# Designing a minibinder against a DksA/TraR zinc finger protein

The target is a DksA/TraR C4-type zinc finger domain-containing protein from Pseudomonadota.

Target sequence: MSSFTINRVPGGDYMNPAQKEFFEGVLRARLGEVADSARAAKEALAGLGIAADALDQGLIEEERNTLYRTLERLNAQSAEITRAIQAIKDDEYGWCEDTGEEIGLERLIAQPTAKLSAVAQARMESAAAHYNR

The binder is a helical minibinder of 67 residues.

Starting design: SSPEAELRILADLAIQLIERLKENGGNSERIRNRLEEIIRRIREAAGDDEELLEEILETLIEVAEEQ

Predicted complex (target, then binder):
């Protein structure tokens, strides 16, 4: 749960300066959490040793691969958050990239890195699911 | 890094080892020994937070019992 409740989003016109400040705070807190997790994964990766025999080394390499996949996910999350913060600076945050309509405060509270309205996102996910089947 | 972040990383590693044990019917002492070491680190990182520790251990048990 964020450090702010849902009902503390400032009122007024959509994406006024107070609302932008609110979402920037949410995004920076999440970026800090992602950075913290990335540090933990990197520390675990750096702490892996070289095993004396091939069976132990195989286990260590599997753990290394797991940590690498974790870092890939965390890097992608960091990029999404950074992109959202930049969108606030560019006065583009909160507007659907496909349609130009408002994404909406409730959706952004639930998913602060959202770039699409709920409808546009659902179409994108449905198309991706069909392609990957 | 915070205890929470460390716990997430350790849980991921434990899950991987549990999946390896399920593949081999639990017959690899090396995998079990490594899992025990990671569980010790989980307990250490959780410290006095018994609710968080219980939540993590329940998740690991659920993974062990899946298909």
């Amino acid at each position: 749960m964020s450090s702010f409740t849902i009902n503390r989003v400032p009122g007024g016109d959509y994406m006024n300066p107070a609302q932008k400040e609110f979402f920037e705070g949410v995004l920076r807190a999440r970026l800090g959490e992602v950075a913290d997790s990335a540090r933990a994964a990197k520390e675990a990766l750096a702490g892996l040793g070289i095993a004396a025999d091939a069976l132990d080394q195989g286990l260590i390499e599997e753990e290394r691969n797991t940590l690498y996949r974790t870092l890939e996910r965390l890097n992608a999350q960091s990029a999404e958050i950074t992109r959202a913060i930049q969108a606030i600076k560019d006065d583009e945050y909160g507007w659907c990239e496909d349609t130009g309509e408002e994404i909406g405060l409730e959706r952004l509270i639930a998913q602060p890195t959202a770039k699409l309205s709920a409808v546009a996102q659902a179409r994108m996910e449905s198309a991706a699911a069909h392609y990957n089947r | 890094s915070s205890p929470e972040a460390e716990l997430r990383i350790l849980a991921d590693l434990a899950i991987q080892l549990i999946e390896r044990l399920k593949e081999n019917g639990g017959n690899s002492e090396r995998i079990r020994n490594r899992l025990e070491e990671i569980i010790r680190r989980i307990r250490e990182a959780a410290g006095d937070d018994e609710e968080l520790l219980e939540e993590i251990l329940e998740t690991l048990i659920e993974v062990a019992e899946e298909q």

All structures and binding outcomes here are computed, not measured.

The site lies mainly on two helical stretches of the target. Asp36 to Gly47 includes the small side chains of Ala40, Ala41 and Ala44. Leu55 to Thr70 mixes leucines and threonines with the acidic Asp56, Glu62 and Glu63. The starting binder lays its N-terminus and first helix across these stretches, while its second helix sits beside target Asp56, Leu59 and Glu63.

Each step makes one or more replacements in the working design, the best so far, and is compared with it.

## 1. S2D

Variant S2D is predicted to be strongly affinity-lowering. Binder Ser2, in the N-terminal loop, hydrogen bonds to target Asp36 through both backbone and side chain. The variant has no reliable placement on the target. Aspartate probably fails because it swaps a hydrogen bond donor for a negative charge facing another negative charge.

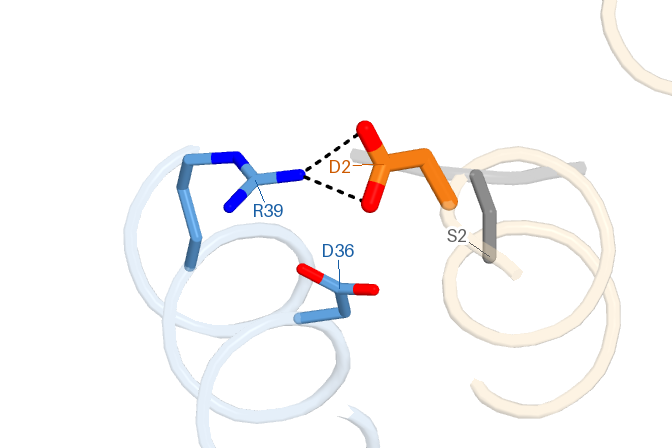
S2D beside target Asp36 and Arg39, with the old side chain gray, the new one orange and target residues blue. Dashes in these pictures mark polar contacts in a single prediction; a bond that most other predictions lack is treated as absent in the text.

## 2. R20K/N33R/E37Q

Set against the working design, R20K/N33R/E37Q shows superior predicted binding. In helix 1, Lys20 keeps the salt bridge that arginine makes with target Glu62 and also lies against target Leu59. In helix 2, Arg33 forms a salt bridge with target Asp56, where asparagine has no lasting contact. Position 37 stays off the target.

Adding a positive charge and removing a negative one plausibly suits this acidic surface, although no single replacement can take the credit. This variant becomes the working design.

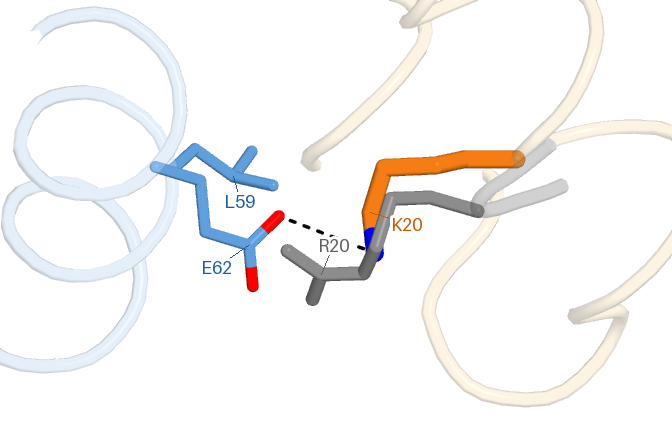
R20K with target Leu59 and Glu62.

## 3. I9A/L13M/R30K

Per the model, binding after I9A/L13M/R30K moves sharply downward. Binder Ile9 covers target Ala40 and Ala41, and Leu13 rests against target Glu63, Thr66 and Leu67. Binder Arg30 bridges to target Asp53 and Asp56 and touches Leu55.

The variant cannot be placed with confidence. Alanine offers less surface, methionine is more flexible than leucine, and lysine spans two carboxylates less readily than arginine, so any of them may contribute.

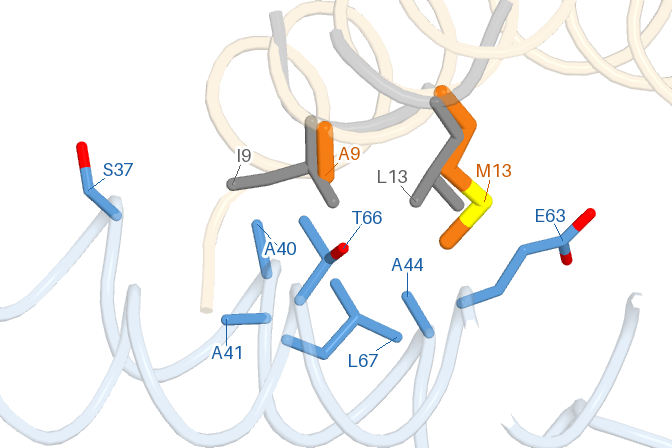
I9A and L13M laid onto the earlier pose, near target Ala40, Ala41, Glu63, Thr66 and Leu67.

## 4. P3V/R33K

For P3V/R33K, the computed verdict is a greatly impaired binder. Lys33 loses the salt bridge to target Asp56 despite keeping the charge. Position 3 makes no lasting contact with either side chain, yet nearby Ser1 loses its hold on target Arg39, Ala40 and Glu43. Proline may help orient the N-terminus, but its role cannot be separated from that of Arg33.

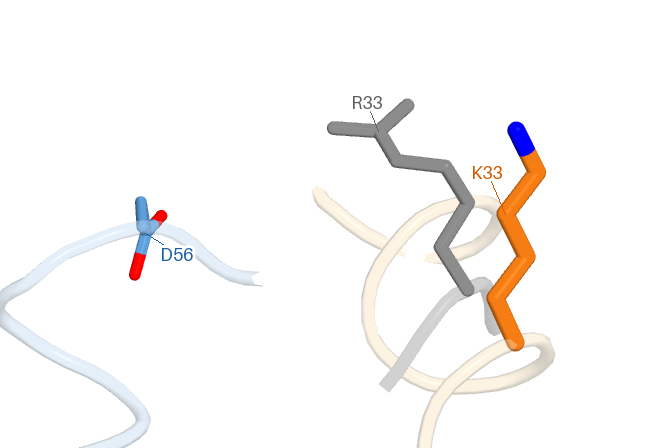
R33K with target Asp56.

## 5. K20I

Where K20I is made, predicted affinity falls steeply. Binder Lys20 lays its carbon chain against target Leu59 and pairs its charged tip with Glu62. With isoleucine, no dependable binding geometry emerges. A hydrophobic side chain might suit the leucine, but this shorter, neutral one cannot supply the salt bridge.

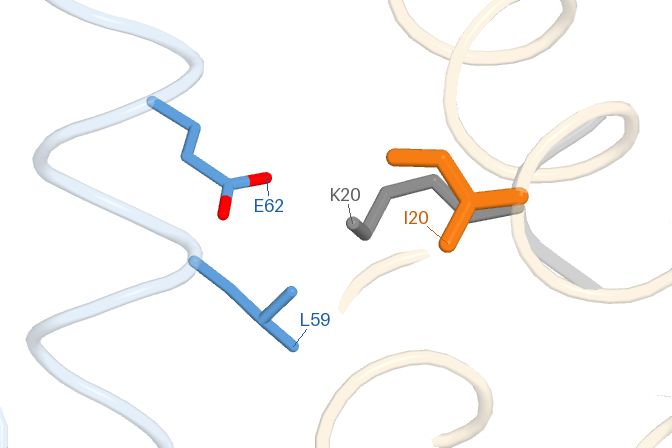
K20I laid onto the earlier pose, with target Leu59 and Glu62.

## 6. A5N/I9V/Q16A

The thing to know about A5N/I9V/Q16A is that it greatly weakens the modelled interaction. Along helix 1, Ala5 sits against target Asp36, Ile9 covers target Ala40 and Ala41, and Gln16 hydrogen bonds to target Thr66. The variant's position on the target is uncertain. It may suffer from a larger polar group at position 5, less bulk at 9, or the missing amide at 16.

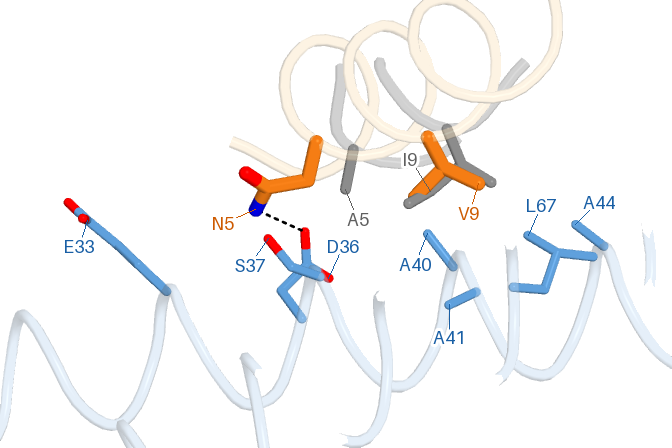
I9V and A5N near target Asp36, Ser37, Ala40 and Ala41.

## 7. L13K

Variant L13K is predicted to lower affinity severely, and the model finds no convincing complex. Binder Leu13 nestles among target Glu63, Thr66 and Leu67. Although Glu63 might seem to invite a positive charge, the likelier reading is that this spot needs nonpolar packing and that burying lysine is costly.

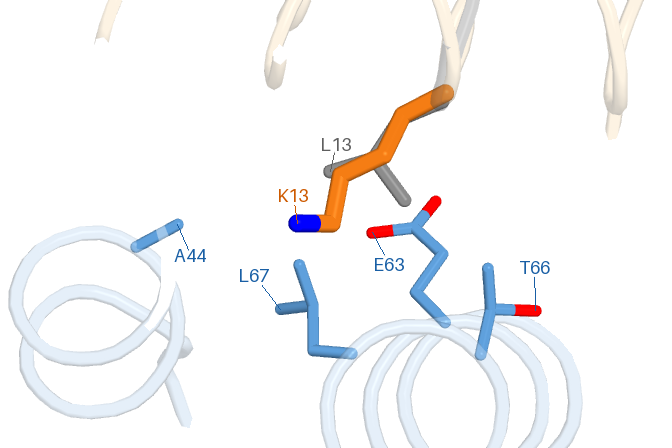
L13K laid onto the earlier pose, with target Ala44, Glu63, Thr66 and Leu67.

## 8. K20N/I31M/R34N

Against the working design, K20N/I31M/R34N has far inferior computed binding. Binder Lys20 and Arg34 form salt bridges with target Glu62 and Glu63 respectively, while Ile31 touches target Leu59. The variant has no trustworthy arrangement. The short, neutral asparagines can replace neither bridge, which is a plausible cause and leaves the effect of Met31 unknown.

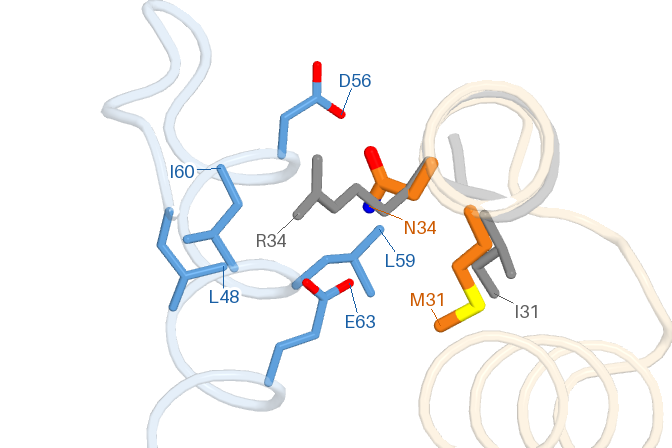
R34N and I31M laid onto the earlier pose, near target Asp56, Leu59, Ile60 and Glu63.

## 9. L13F/I31S

Modelled binding after L13F/I31S moves far downward, and the docking becomes uncertain. Phenylalanine may be too bulky for the space Leu13 fills beside target Thr66 and Leu67. Serine, meanwhile, removes the nonpolar surface that Ile31 offers target Leu59. Either could be responsible.

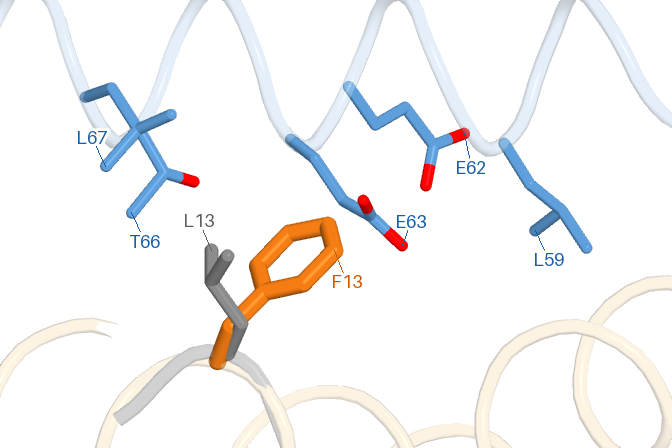
L13F laid onto the earlier pose, near target Glu63, Thr66 and Leu67.

## 10. E6F/I9A/Q16D

The predicted verdict on E6F/I9A/Q16D is an impaired binder. Binder Glu6 only grazes target Ala40, whereas Phe6 rests against target Glu43 and Ala44. However, Ala9 merely brushes Ala40 and Ala44, and Asp16 loses the hydrogen bond to target Thr66. The contacts lost to these shorter side chains seem to outweigh whatever the ring adds.

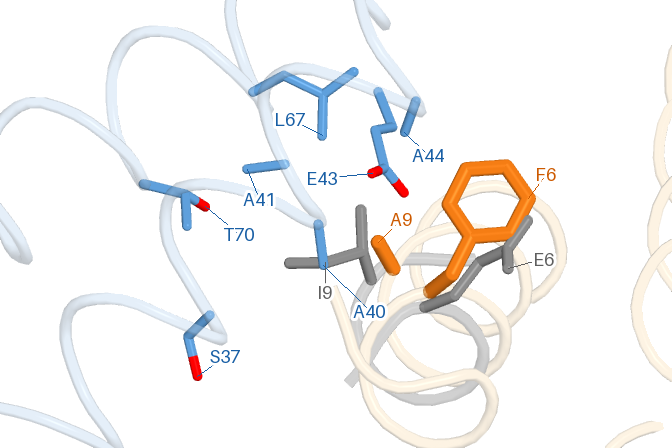
I9A and E6F near target Ala40, Ala41, Glu43 and Ala44.

## 11. L13V/R33Y

With L13V/R33Y, expected affinity drops heavily, and no binding mode is well supported. Valine is nonpolar but has less reach than Leu13 toward target Glu63, Thr66 and Leu67. Tyrosine cannot reproduce the salt bridge from Arg33 to target Asp56. Their separate costs are unresolved.

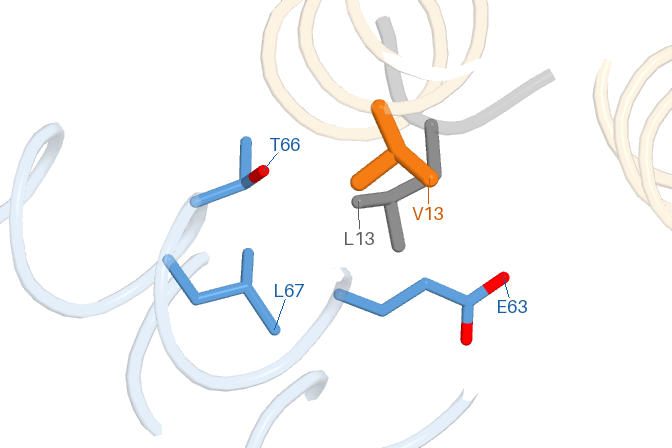
L13V with target Glu63, Thr66 and Leu67.

## 12. Q16I

Q16I substantially weakens the predicted interaction, leaving the binder without a reliable position. Isoleucine has no side-chain group to replace the hydrogen bond from Gln16 to target Thr66. Together with the alanine and aspartate variants, this suggests that both polarity and reach matter here.

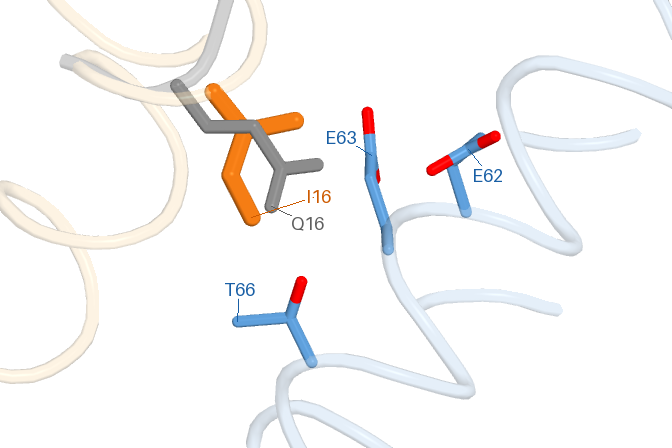
Q16I with target Glu62, Glu63 and Thr66.

## 13. D12M

Variant D12M is predicted to be affinity-enhancing. Binder Asp12, in helix 1, has no lasting contact, whereas Met12 lies against target Thr66 and Thr70. Elsewhere, binder Leu17 gains contact with target Leu59, Arg34 gains Leu55 and Leu59, and Leu13 loses Thr66.

Threonines carry methyl groups that a flexible nonpolar side chain can cover. Removing a negative charge near an acidic surface may also help. Met12 is carried forward.

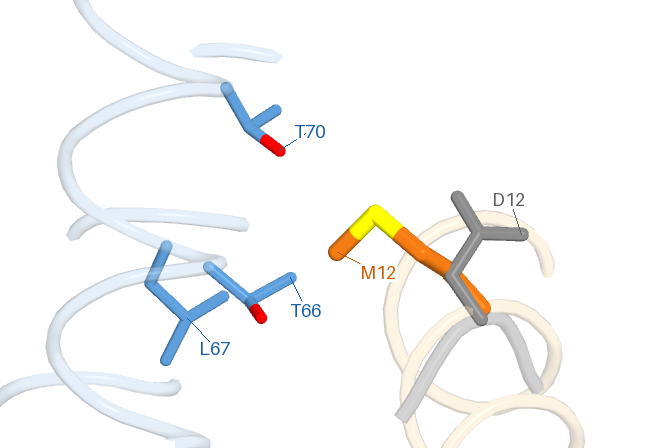
D12M with target Thr66, Leu67 and Thr70.

## 14. R34T

Compared with the working design, R34T has much inferior predicted binding. Binder Arg34 runs along target Leu55 and Leu59 and forms a salt bridge with Glu63. In the variant, the binder sits differently, with Thr34 against target Ile50 and Ala51. Arginine's length and charge therefore appear to help fix the binder's orientation.

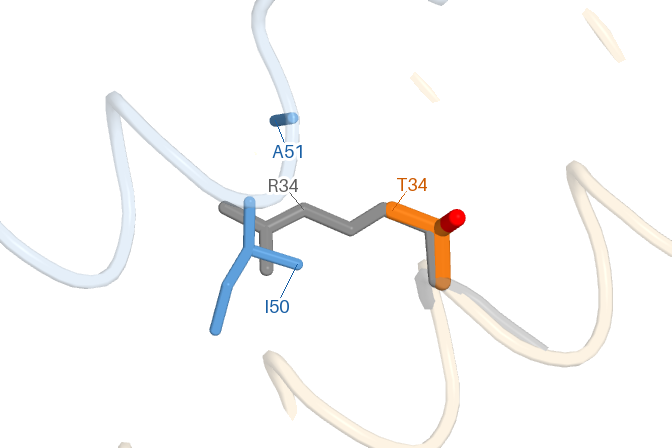
R34T with the old binder laid onto the new pose, beside target Ile50 and Ala51.

## 15. E4K/E6M

Per the model, binding after E4K/E6M moves upward. Met6 settles against target Ala40 and Glu43, where glutamate only skims Ala40. Position 4 stays off the target. Binder Leu13 regains target Thr66, and Arg30 gains a bridge to Asp53 and contact with Leu55. Some packing is lost, from binder Leu17 to Leu59, Arg30 to Asp56 and Arg34 to Leu55.

Methionine's added contact is a plausible cause, but both replacements also make the binder less negative, so the credit stays shared. Both enter the working design.

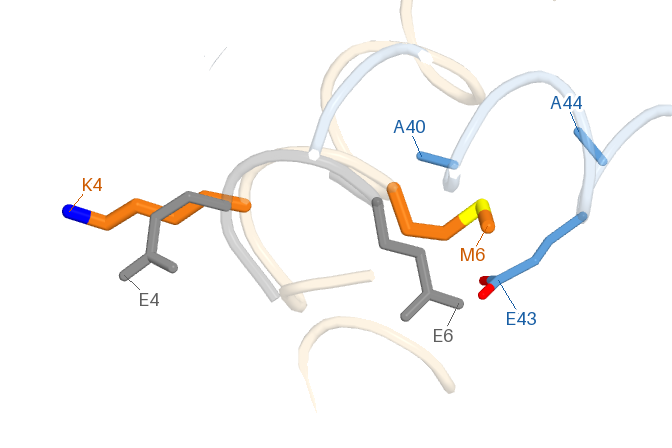
E6M and E4K, with target Ala40, Glu43 and Ala44.

## 16. A5M/M6T

For A5M/M6T, the model's verdict is a poorer binder. Met5 keeps alanine's contact with target Asp36 and adds Ser37, and binder Arg30 regains packing with target Asp56. Thr6, however, scarcely reaches target Ala40 and Glu43. Long nonpolar side chains seem more useful at position 6 than at 5, though this pair does not isolate either effect.

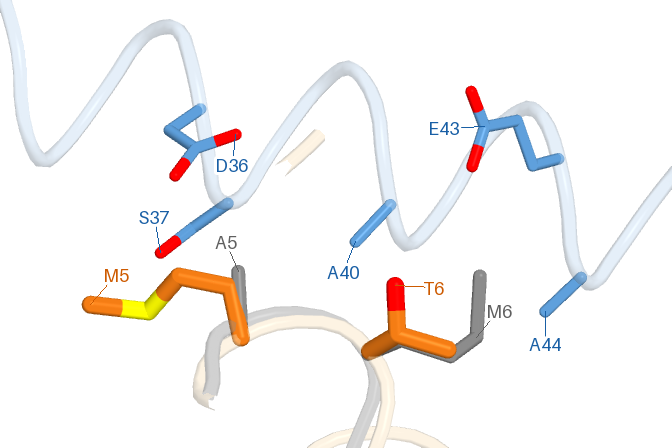
A5M and M6T near target Asp36, Ser37, Ala40 and Glu43.

## 17. S2T/A5P/R33L

Where S2T/A5P/R33L is made, computed affinity slips. Thr2 loses serine's hydrogen bonds to target Asp36, and binder Ser1 loses its backbone hydrogen bond to target Glu43. Pro5 still touches Asp36. Arg33 is by now only marginally in contact with target Asp56, and Leu33 makes no lasting contact. The loss may arise mainly at the N-terminus, where threonine's branch or proline's rigidity could disturb the geometry.

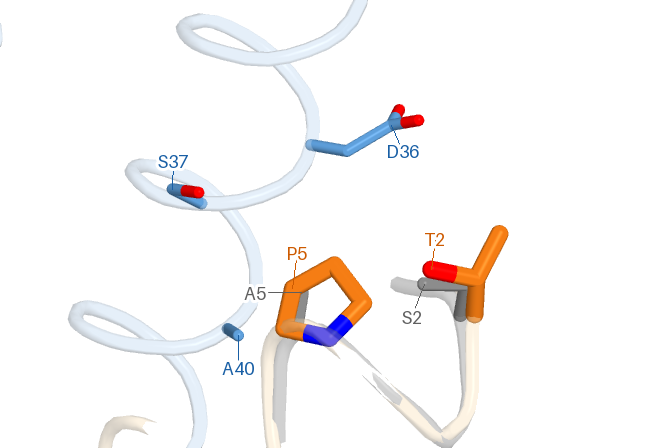
A5P and S2T with target Asp36, Ser37 and Ala40.

## 18. E58D

E58D leaves the predicted interaction about as strong as before. Binder position 58, in helix 3, is away from the target with either acidic side chain. Binder Arg30 picks up packing with target Asp56 and Leu59, but without a clear benefit, and the working design stays unchanged.

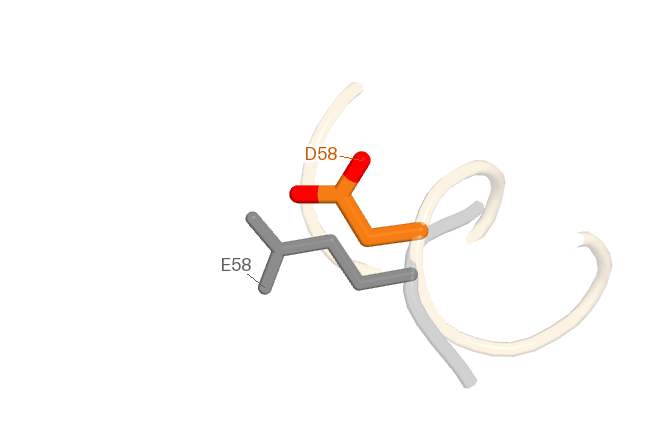
E58D, with no target residue close enough to be drawn.

## What this target wants from a binder

The best design comes from step 15 and carries E4K/E6M/D12M/R20K/N33R/E37Q. It is predicted to bind far better than the starting design, with a confidently modelled interface.

Final design: SSPKAMLRILAMLAIQLIEKLKENGGNSERIRRRLEQIIRRIREAAGDDEELLEEILETLIEVAEEQ

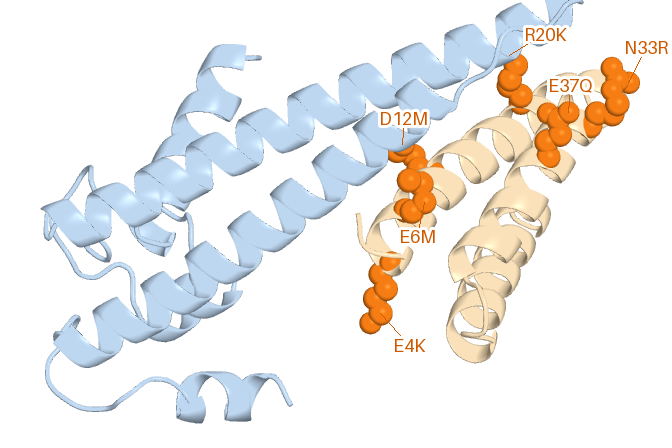
The final complex, with the target pale blue, the binder pale orange and side chains that differ from the start as orange spheres.

The predictions favor a nonpolar stripe along binder helix 1. Met6 and Ile9 cover the target surface around Ala40, Met12 covers Thr66 and Thr70, and Leu13 fits against Glu63, Thr66 and Leu67. Ile31 adds contact with target Leu59 from helix 2. Every variant replacing Leu13 fares much worse in the model, although only lysine is tested alone.

Around this stripe, the predictions favor long, positive side chains: Lys20 for target Glu62, Arg34 for Glu63, and Arg30 for Asp53 and Asp56. The evidence for Arg30 and Arg33 comes only from combined replacements, and Arg33's contact is marginal in the final design. Hydrogen bonds complete the interface, from binder Ser1 to target Glu43, Ser2 to Asp36, and Gln16 to Thr66.

The changes to avoid, by these predictions, are an acid facing target Asp36, a charge at binder position 13, and shorter side chains that give up a salt bridge or nonpolar contact. Added hydrophobicity is favored where it makes new contact, as at position 12, and disfavored where it displaces a polar partner, as at 16 and 20.